The target is a ModE molybdate transport repressor domain-containing protein from Eubacteriales, and the sequence used here may be a single domain of it. Its site is a largely helical surface bordered by loops, and the binder is a nanobody (VHH).

Target sequence: MDYQIRVKLKQEQIFFGPGVARLLRGIEHTGSLQAAAAEMGMSYSKAWRILHTAERELGFLLVHRRAGGNGGGSSQMTDQGQAFLERYERFEREVNAVAERLFADCFDGFSGPPDLKKPETGSTDSP

Starting nanobody: EVQLVESGGGLVQPGGSLRLSCAASGFTFSDYMMGWFRQAPGQEREFVALIATSPSDTDYEDSAKGRFTISRDNAKNTVYLQMNSLKPEDTGVYFCAAALEGGSNFLGFDYWGQGTQVTVSS

The predicted pose of the binder on its target:
């Protein structure tokens, strides 16, 4: 038996979570919103919208994009975006570390279901 | 001068259908993502649907999925929203919006229409 936690940030709405963080890291190493979205099995339209929502809620840009024509621009995280992403990732790590200790403690002595190797079919959540 | 002109709004009973159109001029339509937003009285504009320069690349808000279809005709510089199975909560002013795909360092919509009223009531 195991557990799963997804840490999402909200203001008026949920605007940042594991999906946004993964998309930003994808942009960092590919240089492209389209490529990062494709790595996640996400449409370009959806990737564009979730970044727009996050930037609107934060009040600053997460990503710079090169001005250009049809779909071929390059993308780079802003300094503010990098700093915010690092804060989120630290928060996520610390939450998971505490949860791991609590899970072990709360279920100590419980005889759970057999440990079977299962394929996880979870989808990537949007923020 | 850039113009986005919405049409096709009106009064319809619950369960009915409407087709919105947005005619665009003043920019290279095929380079732009197109979207539909709606605004109920006293509320902020909310996302409804988005279509990329590739017509098969679309996104919808959750309540619109399966009921609404966004499409575009680059030859006519027009984006459409087919709205089926309309509900009272779909009531609002529907705005067309355009953003240059792969464009500026700013993630936002460059142009907005004036809006067309959609009212769903018995």
């Amino acid at each position: 038996m195991d557990y799963q936690i997804r840490v999402k940030l909200k203001q008026e709405q949920i605007f940042f979570g594991p999906g946004v963080a993964r998309l930003l890291r994808g942009i960092e190493h590919t240089g492209s919103l389209q490529a990062a979205a494709a790595e996640m099995g996400m449409s370009y339209s959806k990737a564009w919208r979730i970044l727009h929502t996050a930037e609107r809620e934060l009040g600053f840009l997460l990503v710079h994009r090169r001005a250009g024509g049809n779909g071929g621009g390059s993308s780079q995280m802003t300094d503010q975006g990098q700093a915010f992403l690092e804060r989120y990732e630290r928060f996520e790590r610390e939450v998971n570390a505490v949860a791991e200790r609590l899970f072990a403690d709360c279920f100590d002595g419980f005889s759970g279901p057999p440990d079977l190797k299962k394929p996880e079919t979870g989808s990537t959540d949007s923020p | 001068e850039v113009q986005l002109v919405e049409s096709g709004g009106g009064l319809v009973q619950p369960g009915g259908s409407l087709r919105l159109s947005c005619a665009a001029s003043g920019f290279t339509f095929s380079d732009y993502m197109m979207g539909w937003f709606r605004q109920a009285p006293g509320q902020e504009r909310e996302f409804v649907a988005l279509i990329a320069t590739s017509p098969s690349d679309t996104d919808y808000e959750d309540s619109a999925k399966g009921r609404f279809t966004i499409s575009r005709d680059n030859a006519k510089n027009t984006v459409y929203l087919q709205m089926n199975s309309l509900k009272p909560e779909d009531t609002g002013v529907y705005f067309c919006a355009a953003a240059l795909e792969g464009g500026s360092n700013f993630l936002g919509f460059d142009y907005w229409g004036q809006g067309t009223q959609v009212t769903v009531s018995s």

All structures and outcomes here are computed rather than measured, so read every effect on binding as a prediction. Residues are numbered sequentially along each chain, not by an antibody scheme.

At the start, binder Met33, Leu50, Leu107 and Phe109 gather around target Trp48. In CDR2, Asp57 hydrogen-bonds to target Tyr44 and Ser45, and Asp59 forms a salt bridge with target Arg49. Each trial makes one swap in the running best, which is initially this design.

Trial 1, Asn105→Glu in CDR3, ranks worse. The asparagine only grazes target Leu61, Val63, His64 and Arg65, and with glutamate the nanobody cannot be placed reliably. Such light contacts do not explain the loss.

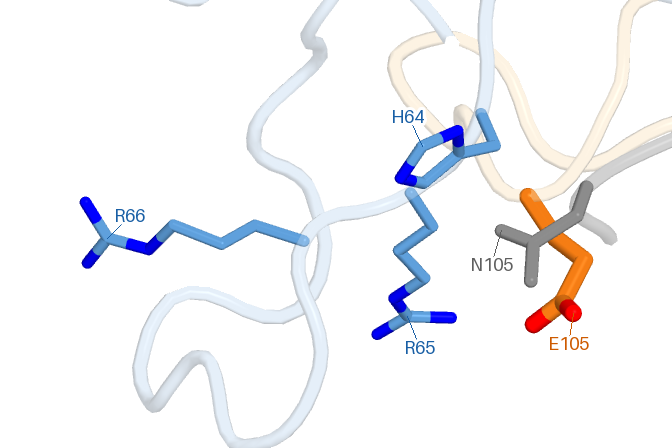
Asn105→Glu near target His64, Arg65 and Arg66, with the old side chain gray, the new one orange and target residues blue. In every panel, a dashed line is a polar contact in that particular model; the description keeps to bonds found in a majority of the models.

In trial 2, Leu50→Tyr in CDR2 is predicted to diminish binding greatly. Leucine rests against target Ser45 and Trp48, whereas the variant has no dependable placement. A large, rigid ring may crowd this part of the interface.

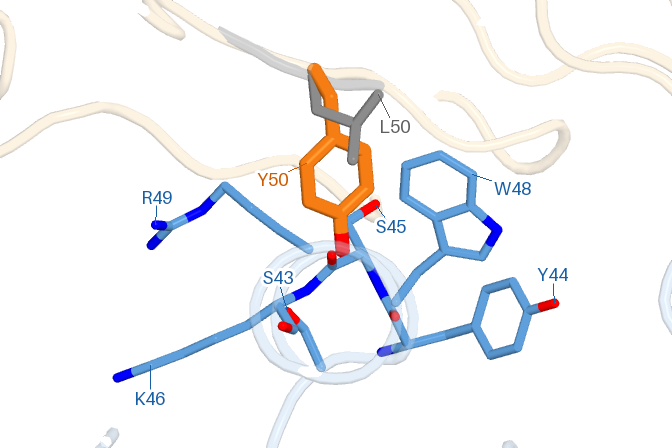
Leu50→Tyr overlaid on the earlier pose, with target Ser43, Tyr44, Ser45, Lys46, Trp48 and Arg49.

Asn replaces Asp in trial 3, and this swap, Asp57→Asn, ranks far worse. The aspartate hydrogen-bonds to the backbone of target Tyr44 and Ser45 and to the Ser45 side chain. The variant yields no convincing complex despite its similar shape, suggesting that these bonds need a charged carboxylate, whose oxygens both accept hydrogen bonds.

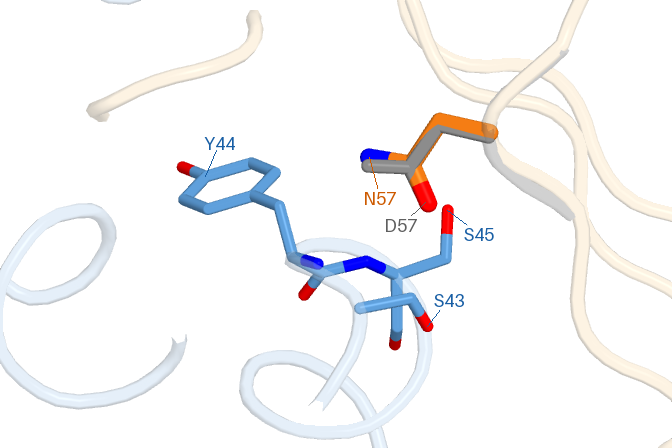
Asp57→Asn overlaid on the earlier pose, with target Ser43, Tyr44 and Ser45.

Trial 4 makes Ala52→Gln in CDR2, which is predicted to be harmful. Alanine just brushes target Ser45, and glutamine leaves the binding arrangement uncertain. There may be too little room for a longer side chain.

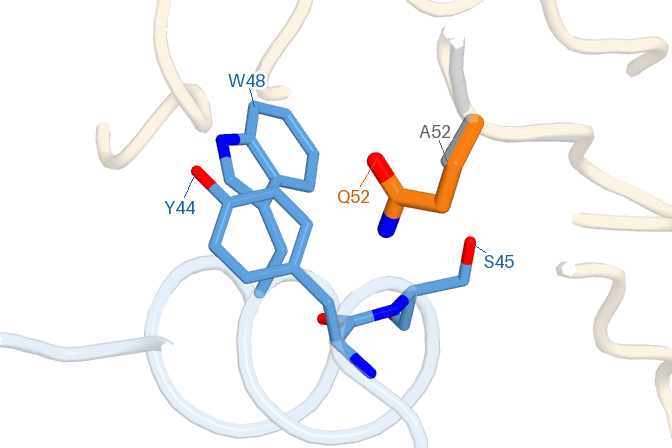
Ala52→Gln overlaid on the earlier pose, with target Tyr44, Ser45 and Trp48.

With Ser104→Asp in CDR3, the design in trial 5 is expected to be a much weaker binder. Serine makes only glancing contact with target Arg65. An acid might seem a natural partner for that arginine, but no reliable pose emerges, and the contacts leave the cause open.

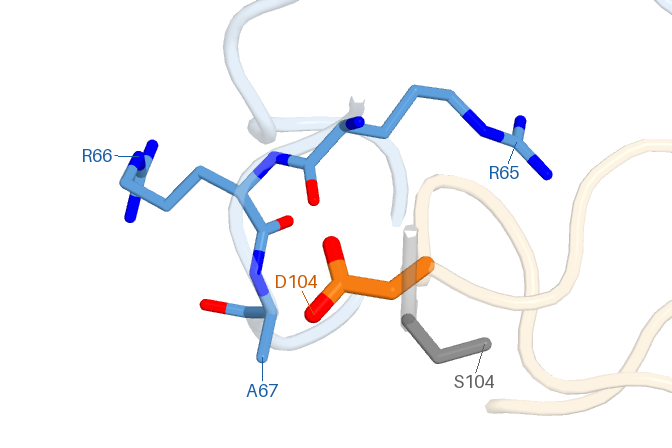
Ser104→Asp overlaid on the earlier pose, with target Arg65, Arg66 and Ala67.

Trial 6, Glu101→Gln in CDR3, is predicted to boost binding greatly. Both side chains lie against target Tyr44, but the nanobody shifts: binder Phe106 gains packing with target Ile27 and Gln76, and binder Leu107 with target Val63. A neutral amide is plausibly easier than a carboxylate to shield from water beside the ring, letting the loop settle differently. This variant becomes the running best.

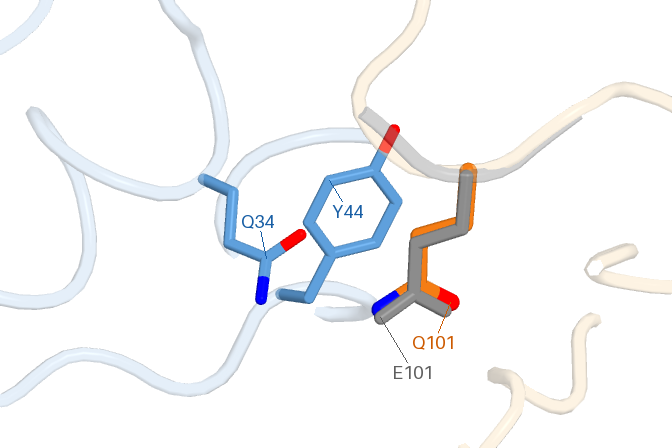
Glu101→Gln with target Gln34 and Tyr44, the old binder superimposed on the new pose.

Leu50→Met, in trial 7, ranks worse. Methionine keeps the contacts with target Ser45 and Trp48, and the backbone of binder Gly102 gains hydrogen bonds to target Tyr44 and Arg65. However, binder Phe47 leaves target Trp48, and binder Phe106 leaves target Ile27 and Gln76. The lost packing appears to outweigh the new bonds.

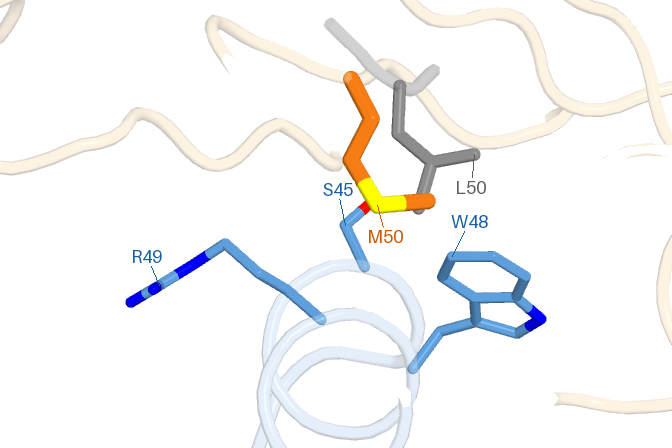
Leu50→Met beside target Ser45, Trp48 and Arg49.

In trial 8, Asn105→Tyr is predicted to diminish binding. In the running best, the asparagine lies against target Arg66. Tyrosine instead meets target Leu33 and Trp48, and its backbone hydrogen-bonds to target His52. Reaching these new partners may pull CDR3 out of a more favorable arrangement.

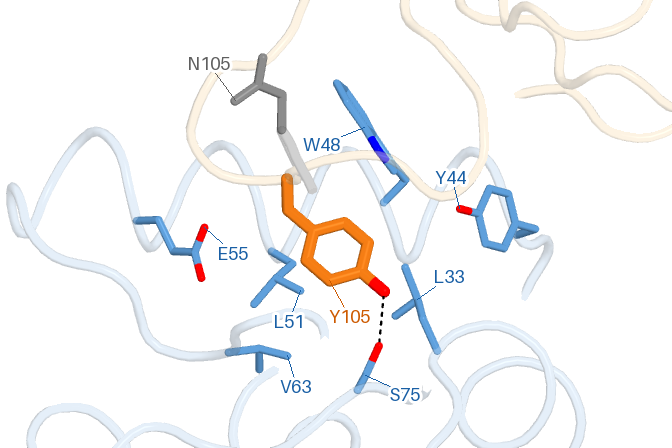
Asn105→Tyr with target Leu33, Tyr44, Trp48, Leu51, Glu55, Val63 and Ser75, the old binder superimposed on the new pose.

Trial 9 makes Gln101→Lys and ranks far worse. Glutamine sits against target Tyr44, while the lysine variant finds no trustworthy fit. Since glutamate is also inferior here, the position seems to disfavor charge of either sign.

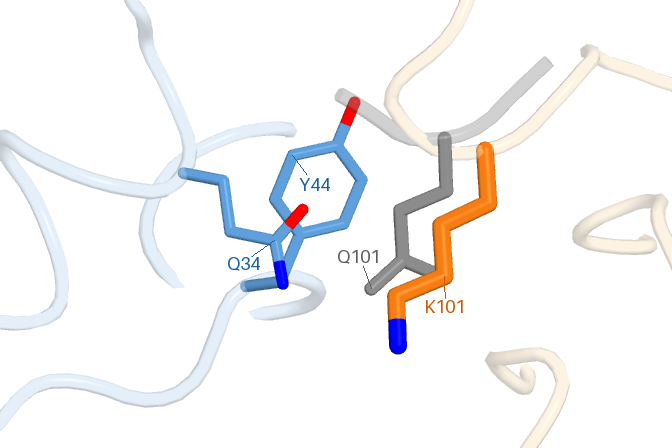
Gln101→Lys beside target Gln34 and Tyr44.

Asp57→Thr, in trial 10, is predicted to be very harmful. The aspartate's hydrogen bonds to target Tyr44 and Ser45 give way to an ill-defined complex. Threonine, like asparagine, is polar but neutral, which strengthens the inference that the carboxylate matters.

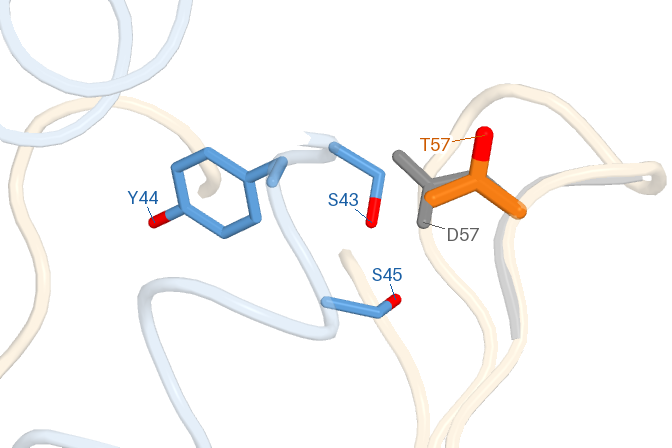
Asp57→Thr overlaid on the earlier pose, with target Ser43, Tyr44 and Ser45.

Trial 11, Leu50→Phe, is expected to give a weaker binder. The ring keeps target Trp48 but trades Ser45 for Arg49. The CDR3 backbone gains hydrogen bonds to target Trp48, His52 and Arg65, yet binder Phe47 and Phe106 lose the same packing as with methionine. Extra length or bulk at position 50 seems to disturb contacts elsewhere.

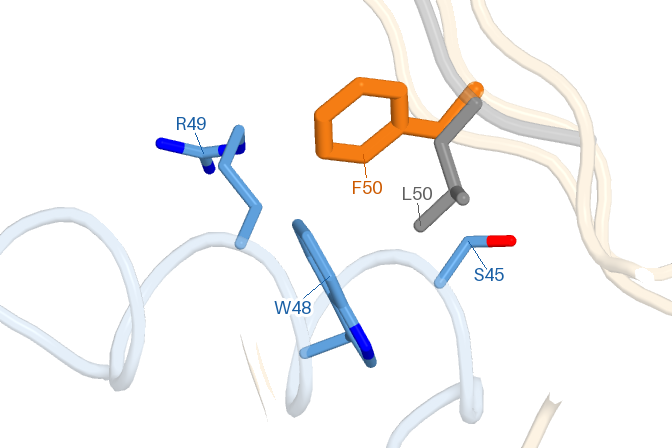
Leu50→Phe beside target Ser45, Trp48 and Arg49.

In trial 12, Ala99→Lys in CDR3 is predicted to be helpful. Alanine has no persistent contact with the target, whereas lysine hydrogen-bonds to target Tyr44 and lies against Trp48. Its hydrocarbon stem and polar tip probably suit this pairing of an aromatic face and a hydroxyl group. Binder Met33 also gains contact with target Ser45. Lys99 joins Gln101 in the running best.

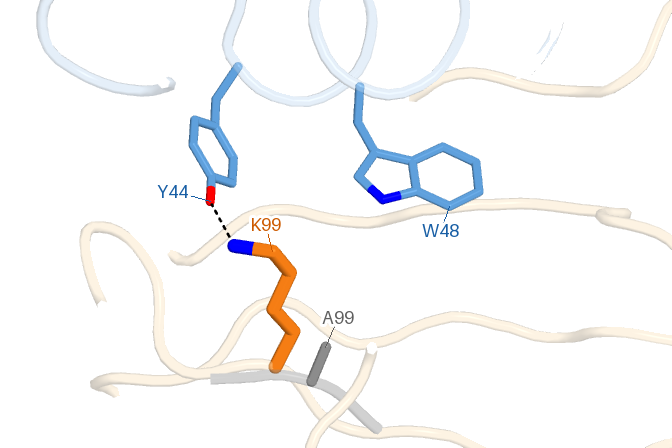
Ala99→Lys beside target Tyr44 and Trp48.

Leu107→Gly in CDR3 ranks far worse in trial 13. Leucine nestles among target Trp48, Leu51 and Val63, with a backbone hydrogen bond to Trp48, while glycine merely skims target His52. The nanobody shifts, and binder Asp57 loses a hydrogen bond to target Ser43. Removing the side chain probably leaves a hydrophobic patch uncovered and loosens the loop.

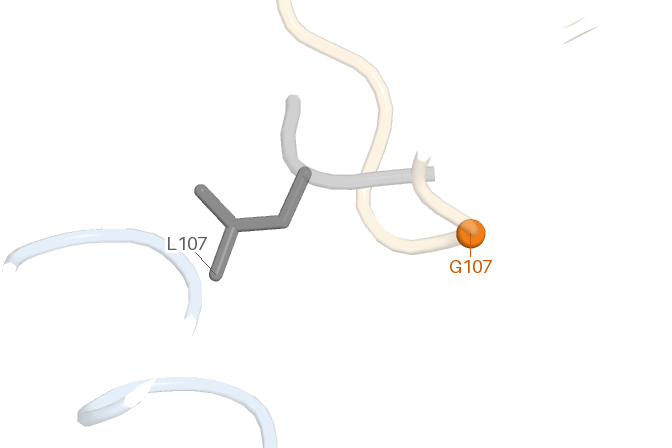
Leu107→Gly, the old binder superimposed on the new pose, with no target residue near enough to draw.

Trial 14, Phe106→Trp in CDR3, is predicted to diminish binding sharply. Phenylalanine fits among target Ile27, Gly31, Ser32, Val63, Arg66, Ala67 and Gln76, and its backbone pairs with that of target Arg65. Tryptophan instead lies against target Leu51, Val63 and His64 and hydrogen-bonds to the Val63 backbone. The larger ring apparently cannot fit the original niche.

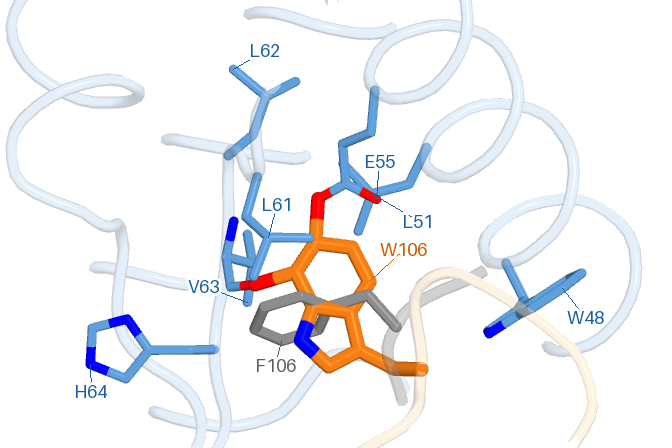
Phe106→Trp with target Trp48, Leu51, Glu55, Leu61, Leu62, Val63 and His64, the old binder superimposed on the new pose.

With Leu107→Arg, the design in trial 15 is expected to be a far weaker binder. Arginine abandons leucine's partners for target Leu61, the pose moves, and binder Phe37 and Phe47 lose target Trp48. Taken with the glycine result, this suggests that position 107 needs a nonpolar side chain to fill the space.

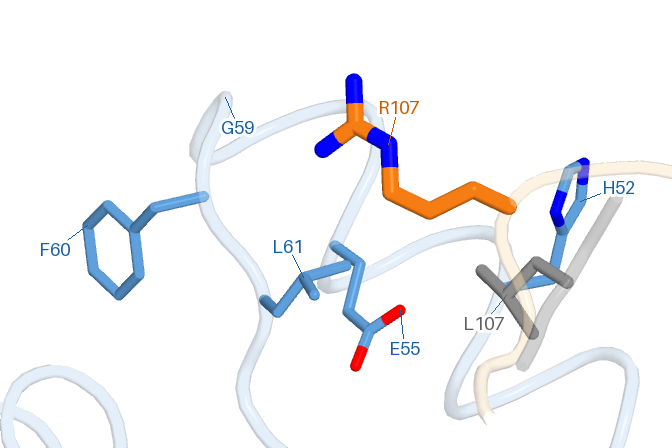
Leu107→Arg with target His52, Glu55, Gly59, Phe60 and Leu61, the old binder superimposed on the new pose.

In trial 16, Asn105→Pro ranks worse. The asparagine now only brushes target Arg65 and Arg66, and proline makes no lasting contact. Nevertheless, the nanobody shifts, and binder Phe37 and Phe47 again leave target Trp48. Because glutamate, tyrosine and proline all fall short, asparagine may serve mainly to support the loop's shape.

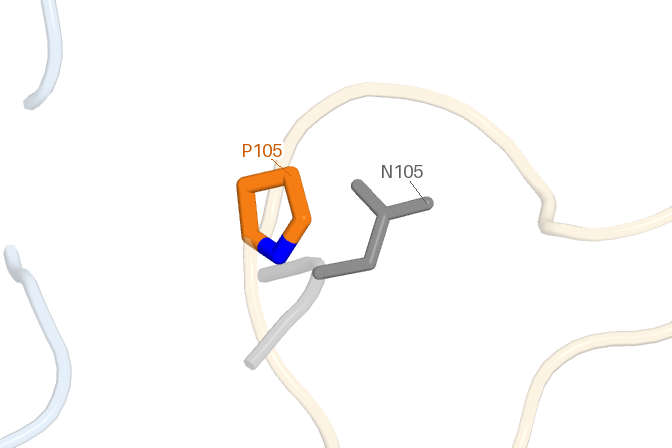
Asn105→Pro, the old binder superimposed on the new pose, with no target residue near enough to draw.

Trial 17 makes Leu50→Val, which is predicted to boost binding. Valine still touches target Ser45 and Trp48. Around it, binder Met33 gains packing with target Trp48, binder Phe47 reaches target His52, and the backbone of binder Ala52 hydrogen-bonds to target Ser45. The shorter side chain may let its neighbors approach more closely, consistent with the losses for tyrosine, methionine and phenylalanine. Val50 is carried into the running best.

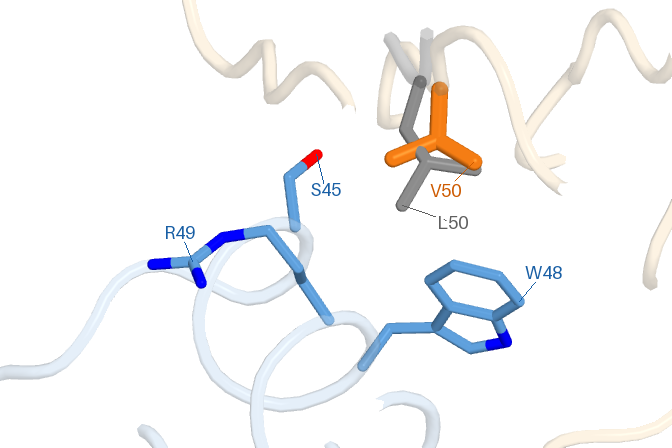
Leu50→Val beside target Ser45, Trp48 and Arg49.

Gln101→Trp, in trial 18, is predicted to be harmful. Tryptophan retains contact with target Tyr44 and adds Gln34, so the contacts alone do not account for the decline. Across the variants at this position, a neutral side chain of moderate size seems to suit best.

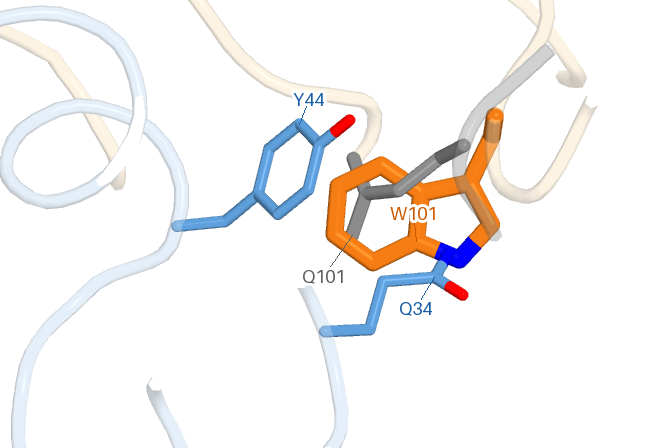
Gln101→Trp beside target Gln34 and Tyr44.

The best design overall is that of trial 17, which combines Leu50→Val, Ala99→Lys and Glu101→Gln. It ranks far better than the start, and its interface is predicted with confidence.

Final nanobody: EVQLVESGGGLVQPGGSLRLSCAASGFTFSDYMMGWFRQAPGQEREFVAVIATSPSDTDYEDSAKGRFTISRDNAKNTVYLQMNSLKPEDTGVYFCAAKLQGGSNFLGFDYWGQGTQVTVSS

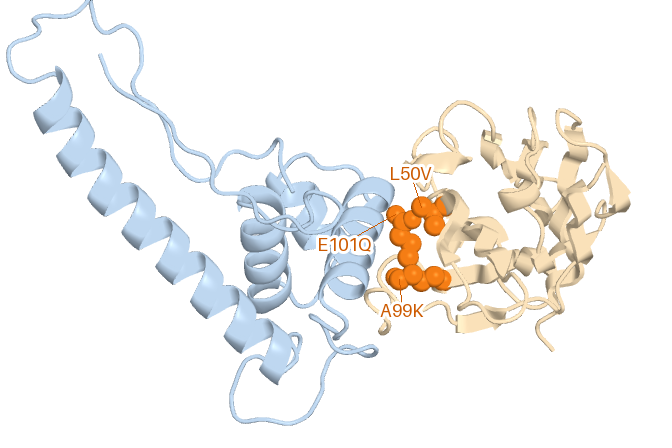
The whole final complex, with the target pale blue, the binder pale orange and the side chains that differ from the start as orange spheres.

The predictions favor a binder that surrounds target Trp48 with nonpolar surface, supplied here by Met33, Phe37, Phe47, Val50, Leu107 and Phe109. Position 50 does best with a compact hydrophobic side chain, and position 107 with a leucine that also reaches target Leu51 and Val63. Binder Phe106 extends the interface into the niche near target Ile27 and Gln76. Beside target Tyr44, the favored residues are a long hydrogen-bond donor, Lys99, and a neutral amide, Gln101. The binder's Asp57 carboxylate anchors target Ser43 through Ser45, while binder Asp59 and Glu46 form modeled salt bridges with target Arg49 and Arg56, respectively, though no swap tests these bridges.

The predictions disfavor added bulk at binder positions 50, 52 and 106, a neutral residue at 57, charge or a large ring at 101, and glycine or arginine at 107. They also favor keeping Ser104 and Asn105, where acidic replacements rank worse despite the target's nearby arginines.